A binder for this HEAT repeat domain-containing protein from Euryarchaeota faced a chemically mixed site. Its mostly helical surface placed tryptophan, tyrosine and methionine beside charged and polar side chains. Covering oily groups is generally favorable, but taking water away from their charged neighbors has a cost unless new partners are supplied.

Target sequence: MKKKRSEMDEVTLILWDLKCDDWTVRQNAVSRIGRITDSAVLADLISRIHSEKWYVREMVAAGIRSITDSGLSEPLKAGLTATDACIRNACARALGIMRCRTAEDLLKRAAEDPDSRVSRTARTSLELIHNGGPR

The starting design, an 88-residue minibinder: QKKTKKQKKKIAKLLKKEAKKVDPDFYIEEVFADNDDDSVIFLLEINYKGKFLIFLLKFPSDVEVKDILKALRKLLKEVKKEVDEEEQ

Computed backbone of the complex, before any changes:
Amino acid sequence: MKKKRSEMDEVTLILWDLKCDDWTVRQNAVSRIGRITDSAVLADLISRIHSEKWYVREMVAAGIRSITDSGLSEPLKAGLTATDACIRNACARALGIMRCRTAEDLLKRAAEDPDSRVSRTARTSLELIHNGGPR
Amino acid sequence: QKKTKKQKKKIAKLLKKEAKKVDPDFYIEEVFADNDDDSVIFLLEINYKGKFLIFLLKFPSDVEVKDILKALRKLLKEVKKEVDEEEQ
């Protein structure tokens, strides 16, 4: 189906560009995920990603790992219980980097995640929250 | 003729070595590999001169390893040219 880019919502456009053959277009889409400023956009992306191919999910996870905007903490917290381990891992990483203390209980649960990358990342993120910067 | 998990892991190690042959500053941080219908897909997370780069390589499931490595070399030579020109 051929759609005009001007008719696509932001999440649809990101996912479409991630499936492009041109590596620079894919790279730009990954970067756009890291620069999302609207919580509703990130929540929508996370909610829609399970229906995508595994490599699209991994590219989205890579973009999420670069998020530093603390205004996005709520959709990232929701992503800690996403179906896909790569999404849970990326959200756990981002929450630790931004030192989101309100995610502490959720990260404690993620530290018991059956996926070893998720559990390891969650433990590292808890350390960042507990030991990061002056209190 | 899908690639086995063991074969995909072996190929991932070879991809890491091949990237270094193109330029020692190529560092593959992660290789994700799995089947997709009649294809095998490799997703590469690469650091090169401080840039985080993501690449997707798609092949028929019966692809020979030598052709995977050749495709990586071709891609990374193009990437090297692009990134090195930006540094000037």
């Amino acid at each position: 189906m051929k759609k005009k880019r001007s008719e696509m919502d932001e999440v649809t456009l990101i996912l479409w560009d991630l499936k492009c053959d041109d590596w620079t277009v894919r790279q730009n889409a990954v970067s756009r995920i890291g620069r999302i400023t609207d919580s509703a956009v990130l929540a929508d992306l996370i909610s829609r990603i399970h229906s995508e191919k595994w490599y699209v999910r991994e590219m989205v996870a890579a973009g999420i790992r670069s998020i530093t905007d603390s205004g996005l903490s709520e959709p990232l917290k929701a992503g800690l219980t996403a179906t896909d381990a790569c999404i849970r891992n990326a959200c756990a990483r981002a929450l630790g980097i931004m030192r989101c203390r309100t995610a502490e209980d959720l990260l404690k649960r993620a530290a018991e995640d059956p996926d070893s990358r998720v559990s390891r990342t969650a433990r590292t993120s808890l350390e960042l929250i507990h030991n990061g910067g002056p209190r | 003729q899908k690639k086995t998990k063991k074969q995909k892991k072996k190929i991932a190690k070879l991809l890491k070595k091949e990237a270094k042959k193109v330029d020692p500053d190529f560092y593959i941080e992660e290789v994700f590999a799995d089947n997709d219908d009649d294809s095998v897909i490799f997703l590469l997370e690469i650091n090169y001169k401080g840039k985080f780069l993501i690449f997707l390589l798609k092949f028929p499931s019966d692809v020979e390893v030598k052709d995977i490595l050749k495709a990586l070399r071709k891609l990374l030579k193009e990437v090297k040219k692009e990134v090195d020109e930006e540094e000037q």

All structures and changes in binding described here were predicted, not measured. A script chose the edits, and each mutant was compared with the parent sequence, meaning the best design up to that point. Edited positions always belong to the binder.

## Positions 45, 53 and 54

The mutant with lysine in place of Glu45, tyrosine in place of Leu53 and lysine in place of Ile54 behaved as a severely compromised binder in the prediction. It could not be placed reliably on the target. Ile54, on the third strand, had rested against the target's Val30 and Met59, so a charge there may have been costly, though the edits were not separated.

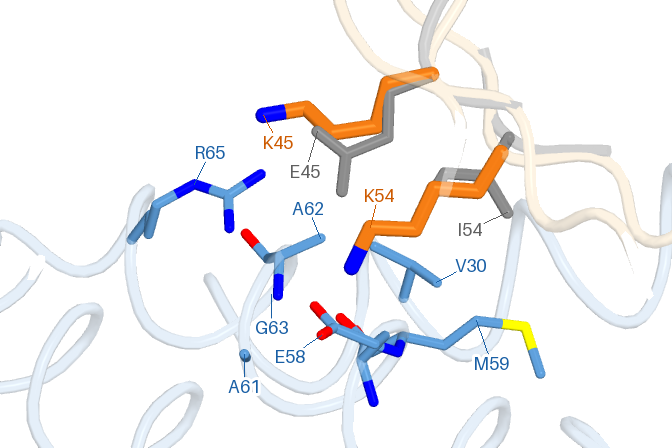
Lysines in place of binder Ile54 and Glu45, overlaid on the parent's pose near target Val30, Glu58, Met59 and Arg65, with old side chains gray, new ones orange and target residues blue. In every panel, a dashed line is a polar contact in that particular model; the description keeps to bonds found in a majority of the models.

## Positions 36, 45 and 75

Glutamine in place of both Asp36 and Glu45, with isoleucine in place of Leu75, weakened predicted binding. Position 36 lost its salt bridge to target Lys53, and position 45 traded its bridge to target Arg65 for a hydrogen bond. Binder Glu29 paired with Arg65 instead, but apparently could not make up the losses.

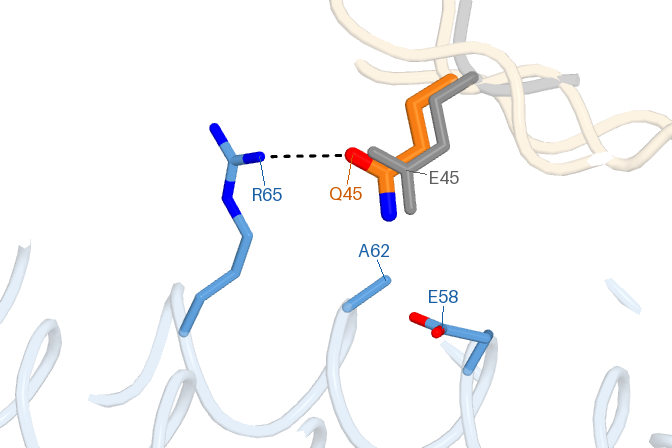
Glutamine in place of binder Glu45, beside target Glu58, Ala62 and Arg65.

## Position 82

For glutamine in place of Glu82, the computed call was neutral. This residue on the second helix went from no lasting contact to grazing target Trp23, so its charge seemed to matter little.

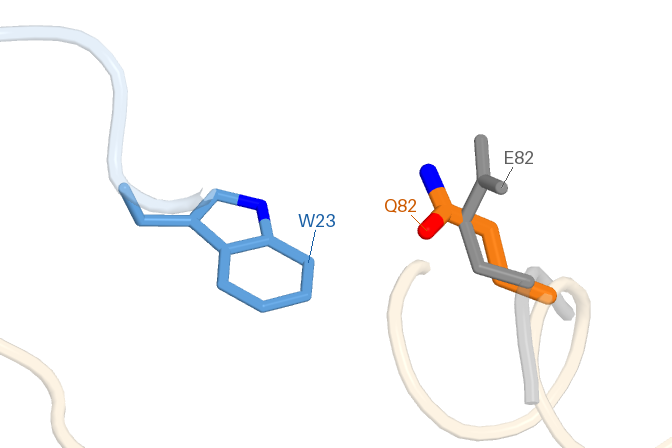
Glutamine in place of binder Glu82, near target Trp23.

## Positions 34, 41 and 53

With glutamate in place of Asp34, arginine in place of Ile41 and glutamate in place of Leu53, predicted affinity fell sharply. Arg41 still lay against the target's Trp54 and Tyr55, but brought a charge to a spot previously filled by hydrocarbon. Binder Asp36 and Asp37 also lost their salt bridges to target Lys53. Either change could have contributed.

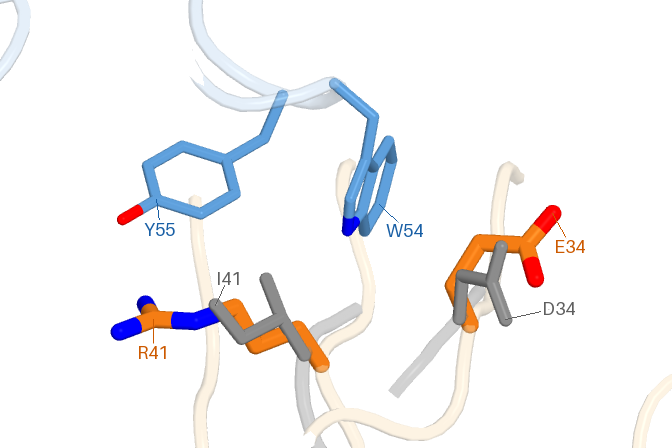
Arginine in place of binder Ile41 and glutamate in place of Asp34, beside target Trp54 and Tyr55.

## Position 55

With tyrosine in place of Phe55, modelled binding was weaker than for the parent sequence. Both rings sat against target Trp23, so the contacts did not explain the drop. The added hydroxyl may have been awkward to accommodate on this part of the third strand.

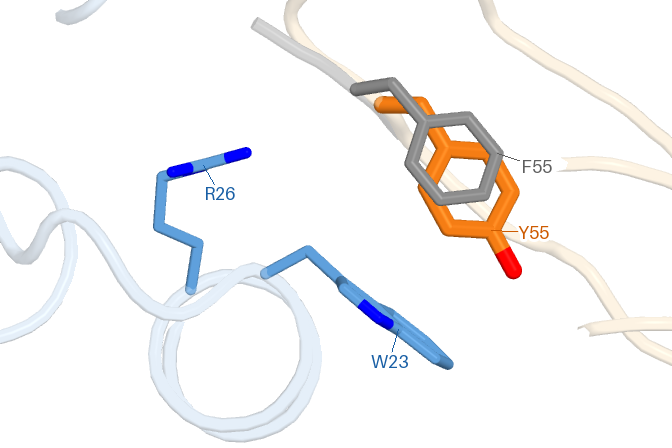
Tyrosine in place of binder Phe55, near target Trp23 and Arg26.

## Positions 32, 54 and 56

Due to lysine in place of Phe32, serine in place of Ile54 and tryptophan in place of Leu56, the predicted interaction was badly undermined. Lys32 gained a salt bridge to target Glu58 but approached the like-charged Arg117, while Trp56 spread across more of the target.

Ser54, however, no longer covered target Val30 and Met59, and binder Phe52 lost its hold on target Gln27 and Ala62. The new contacts probably could not replace that packing.

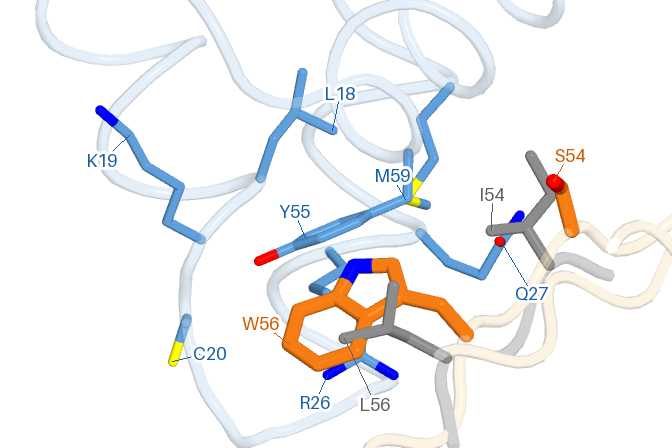
Tryptophan in place of binder Leu56 and serine in place of Ile54, with target Lys19, Arg26, Gln27, Tyr55 and Met59.

## Position 45

The mutant with tyrosine in place of Glu45 behaved as an improved binder in the prediction. On the second strand, the glutamate had paired with target Arg65 while sitting close to the negative charge of target Glu58. Tyrosine instead hydrogen-bonded to the side chain and backbone of Glu58 and lay against the target's Ala62 and Arg65.

Binder Glu29 took over the salt bridge. Removing the repulsion while adding ring packing and hydrogen bonds probably explained the gain. This mutant became the parent sequence.

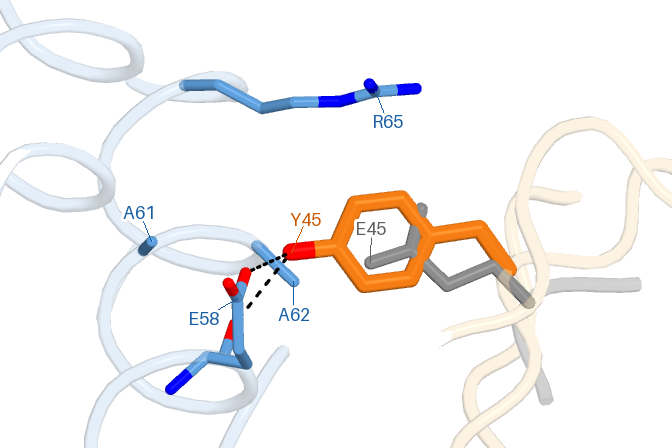
Tyrosine in place of binder Glu45, among target Glu58, Ala61, Ala62 and Arg65.

## Position 33

Asparagine in place of Ala33 left predicted binding about as it was. Either residue only brushed target Trp54 from the first strand. New contacts elsewhere, with the target's Arg93 and Arg26, brought no clear benefit, and the edit was not kept.

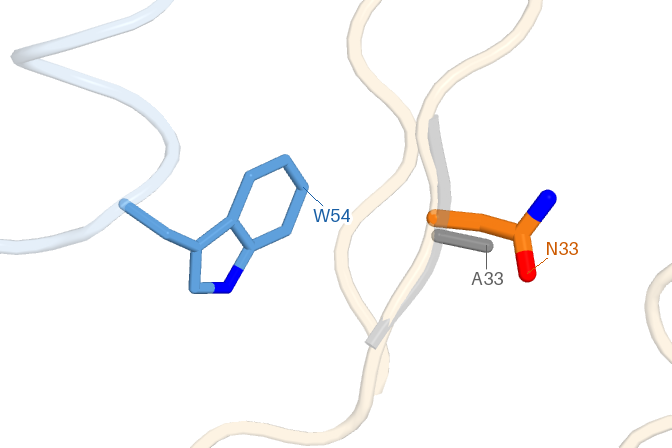
Asparagine in place of binder Ala33, near target Trp54.

## Positions 45, 52 and 54

For histidine in place of both Tyr45 and Phe52, plus asparagine in place of Ile54, the computed call was strongly unfavorable. The hydrogen bonds to target Glu58 disappeared, as did these residues' packing against target Val30, Ala62 and Arg65. Backbone hydrogen bonds from positions 52 and 54 to target Gln27 survived, suggesting that they were not enough without the larger or oilier side chains.

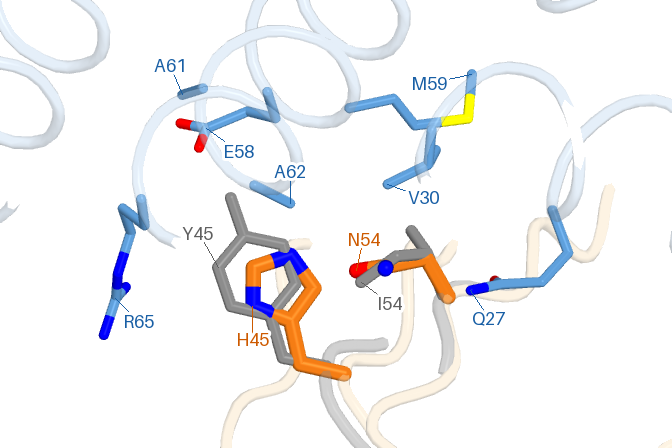
Asparagine in place of binder Ile54 and histidine in place of Tyr45, with target Gln27, Val30, Glu58, Ala62 and Arg65.

## Positions 36, 43 and 45

Following threonine in place of Asp36, arginine in place of Leu43 and asparagine in place of Tyr45, predicted affinity decreased steeply. No dependable bound arrangement emerged. Leu43 had nestled among the target's Trp54, Glu58 and Met59, where a long, charged side chain might have fit poorly, but the other edits also replaced interface residues.

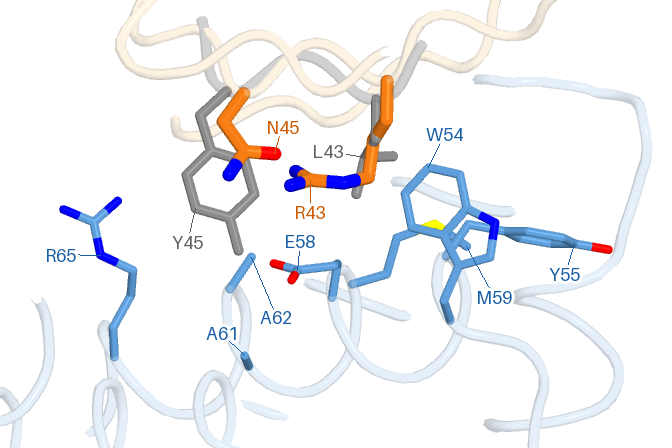
Arginine in place of binder Leu43 and asparagine in place of Tyr45, with target Trp54, Glu58, Met59 and Arg65.

## Positions 32, 35 and 52

With tyrosine in place of Phe32, glutamine in place of Asn35 and leucine in place of Phe52, modelled binding was much weaker than for the parent sequence. Hydrogen bonds appeared to the target's Arg117, Trp54 and Tyr55, yet Leu52 lost the contact that phenylalanine had made with target Ala62 and Arg65. The missing ring was a plausible cause, although this mutant did not isolate it.

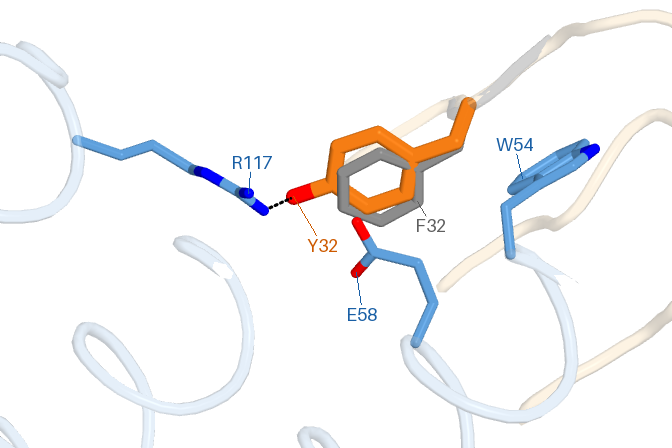
Tyrosine in place of binder Phe32, beside target Trp54, Glu58 and Arg117.

## Position 78

With aspartate in place of Glu78, the predicted interaction was essentially undisturbed. Glu78 had only skimmed target Trp23 from the second helix, so the shorter acid presumably had little to lose. The parent sequence stayed unchanged.

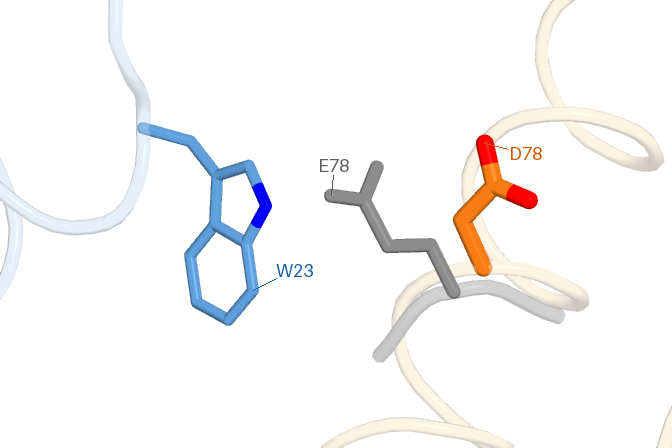
Aspartate in place of binder Glu78, near target Trp23.

## Positions 15, 30 and 55

The mutant with isoleucine in place of Leu15, arginine in place of Glu30 and leucine in place of Phe55 was predicted to behave as an improved binder. Leu55 kept the contact with target Trp23, suggesting that a ring was not required there. Nearby on the first strand, binder Asn35 gained a backbone hydrogen bond to target Trp54, and Asp36 a hydrogen bond to target Tyr55.

Ile15, in the first helix, made no lasting target contact, and Arg30 sat near the like charge of target Arg117. The contacts did not reveal which edit helped. All three were carried into the new parent sequence.

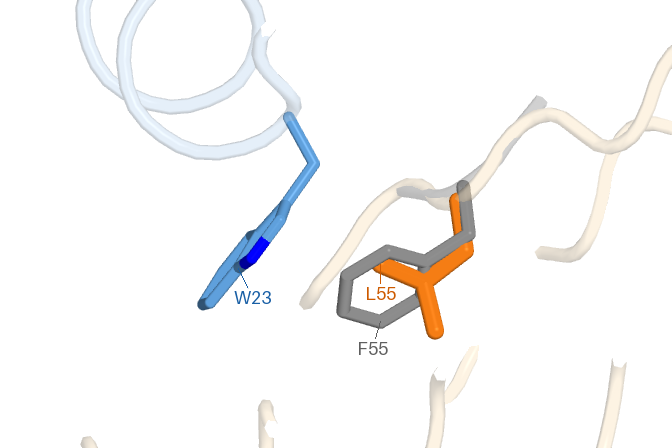
Leucine in place of binder Phe55, beside target Trp23.

## Positions 41, 53 and 55

Phenylalanine in place of Ile41, methionine in place of Leu53 and arginine in place of Leu55 greatly weakened predicted binding. Phe41 retained target Tyr55 but lost Trp54, and binder Asn35 lost its hydrogen bond to that tryptophan, perhaps because the new ring was too bulky. Met53 let go of target Gln27. Arg55 hydrogen-bonded to that glutamine but also placed a charge against target Trp23.

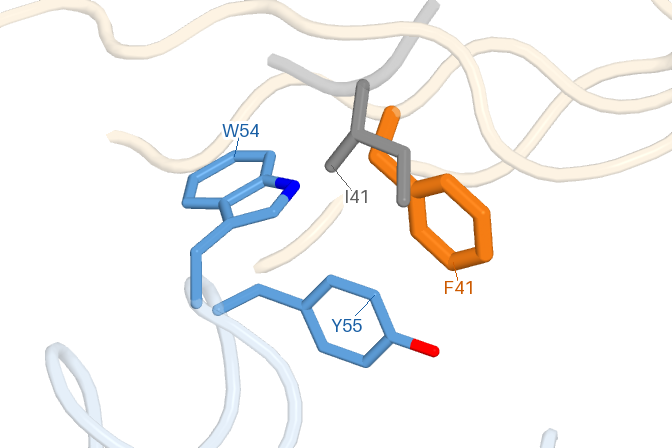
Phenylalanine in place of binder Ile41, beside target Trp54 and Tyr55.

## Position 41

For valine in place of Ile41, the computed call was neutral. The smaller branched side chain still reached the target's Trp54 and Tyr55, which apparently sufficed even though binder Asp37 lost its salt bridge to target Lys53. The parent sequence kept isoleucine.

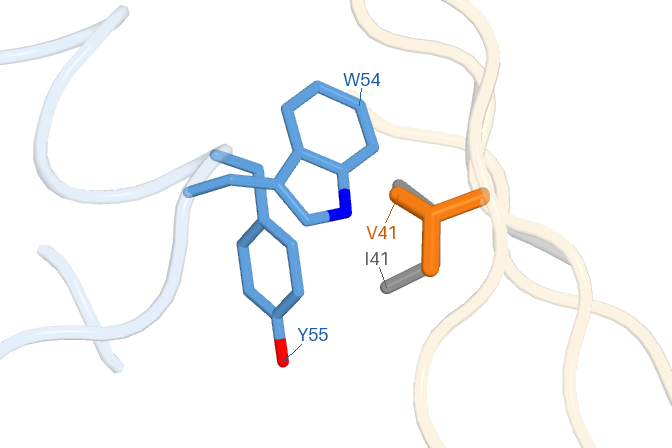
Valine in place of binder Ile41, beside target Trp54 and Tyr55.

## Position 52

Following glutamate in place of Phe52, predicted affinity decreased. The backbone hydrogen bond to target Gln27 remained, but packing against target Ala62 and Arg65 vanished. The acid formed no salt bridge with that arginine, which also lost contact with binder Glu29 and Tyr45. The phenyl ring had probably helped organize this corner of the interface.

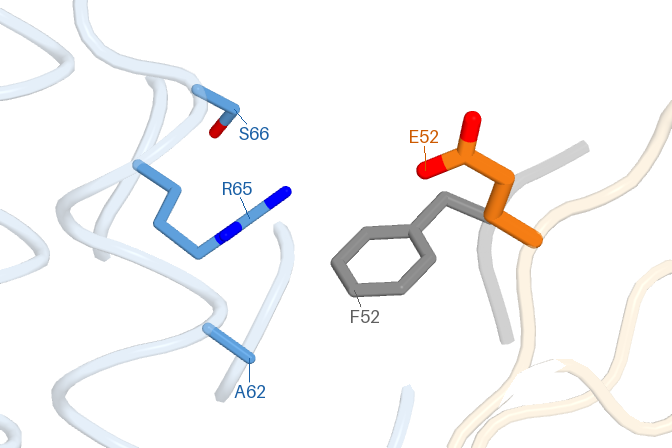
Glutamate in place of binder Phe52, near target Ala62, Arg65 and Ser66.

## What the predictions favored

The best design carried isoleucine in place of Leu15, arginine in place of Glu30, tyrosine in place of Glu45 and leucine in place of Phe55. It was predicted to bind better than the start, with a confidently modelled interface.

Final sequence: QKKTKKQKKKIAKLIKKEAKKVDPDFYIERVFADNDDDSVIFLLYINYKGKFLILLLKFPSDVEVKDILKALRKLLKEVKKEVDEEEQ

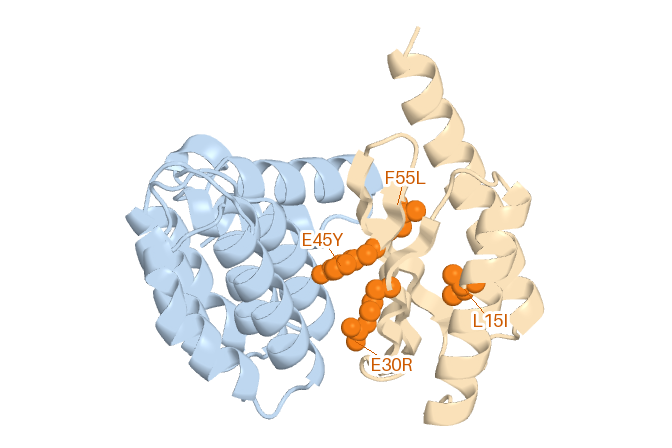
The final complex, with the target pale blue, the binder pale orange and side chains that differ from the start shown as orange spheres.

The predictions favored a largely hydrophobic face across the binder's three strands. Phe32, Leu43 and a compact branched residue at 41, either isoleucine or valine, covered the patch around target Trp54. Ile54 covered target Val30 and Met59, while nonpolar Leu55 joined the second helix against target Trp23.

Single edits gave the clearest support for rings at binder positions 45 and 52, both lying against target Ala62 and Arg65. Tyrosine suited 45, where it could also hydrogen-bond to target Glu58, and phenylalanine suited 52. Acids supplied the salt bridges, from Glu29 to target Arg65 and from Asp36 and Asp37 to target Lys53, though the Asp37 bridge appeared dispensable.

The predictions argued against glutamate at 45 or 52 and tyrosine at 55. Charged or polar residues at 41, 43 and 54 also looked best avoided, although they were only tried alongside other edits. Across these mutants, the predictions favored preserving the hydrophobic packing over trading it for extra hydrogen bonds or salt bridges.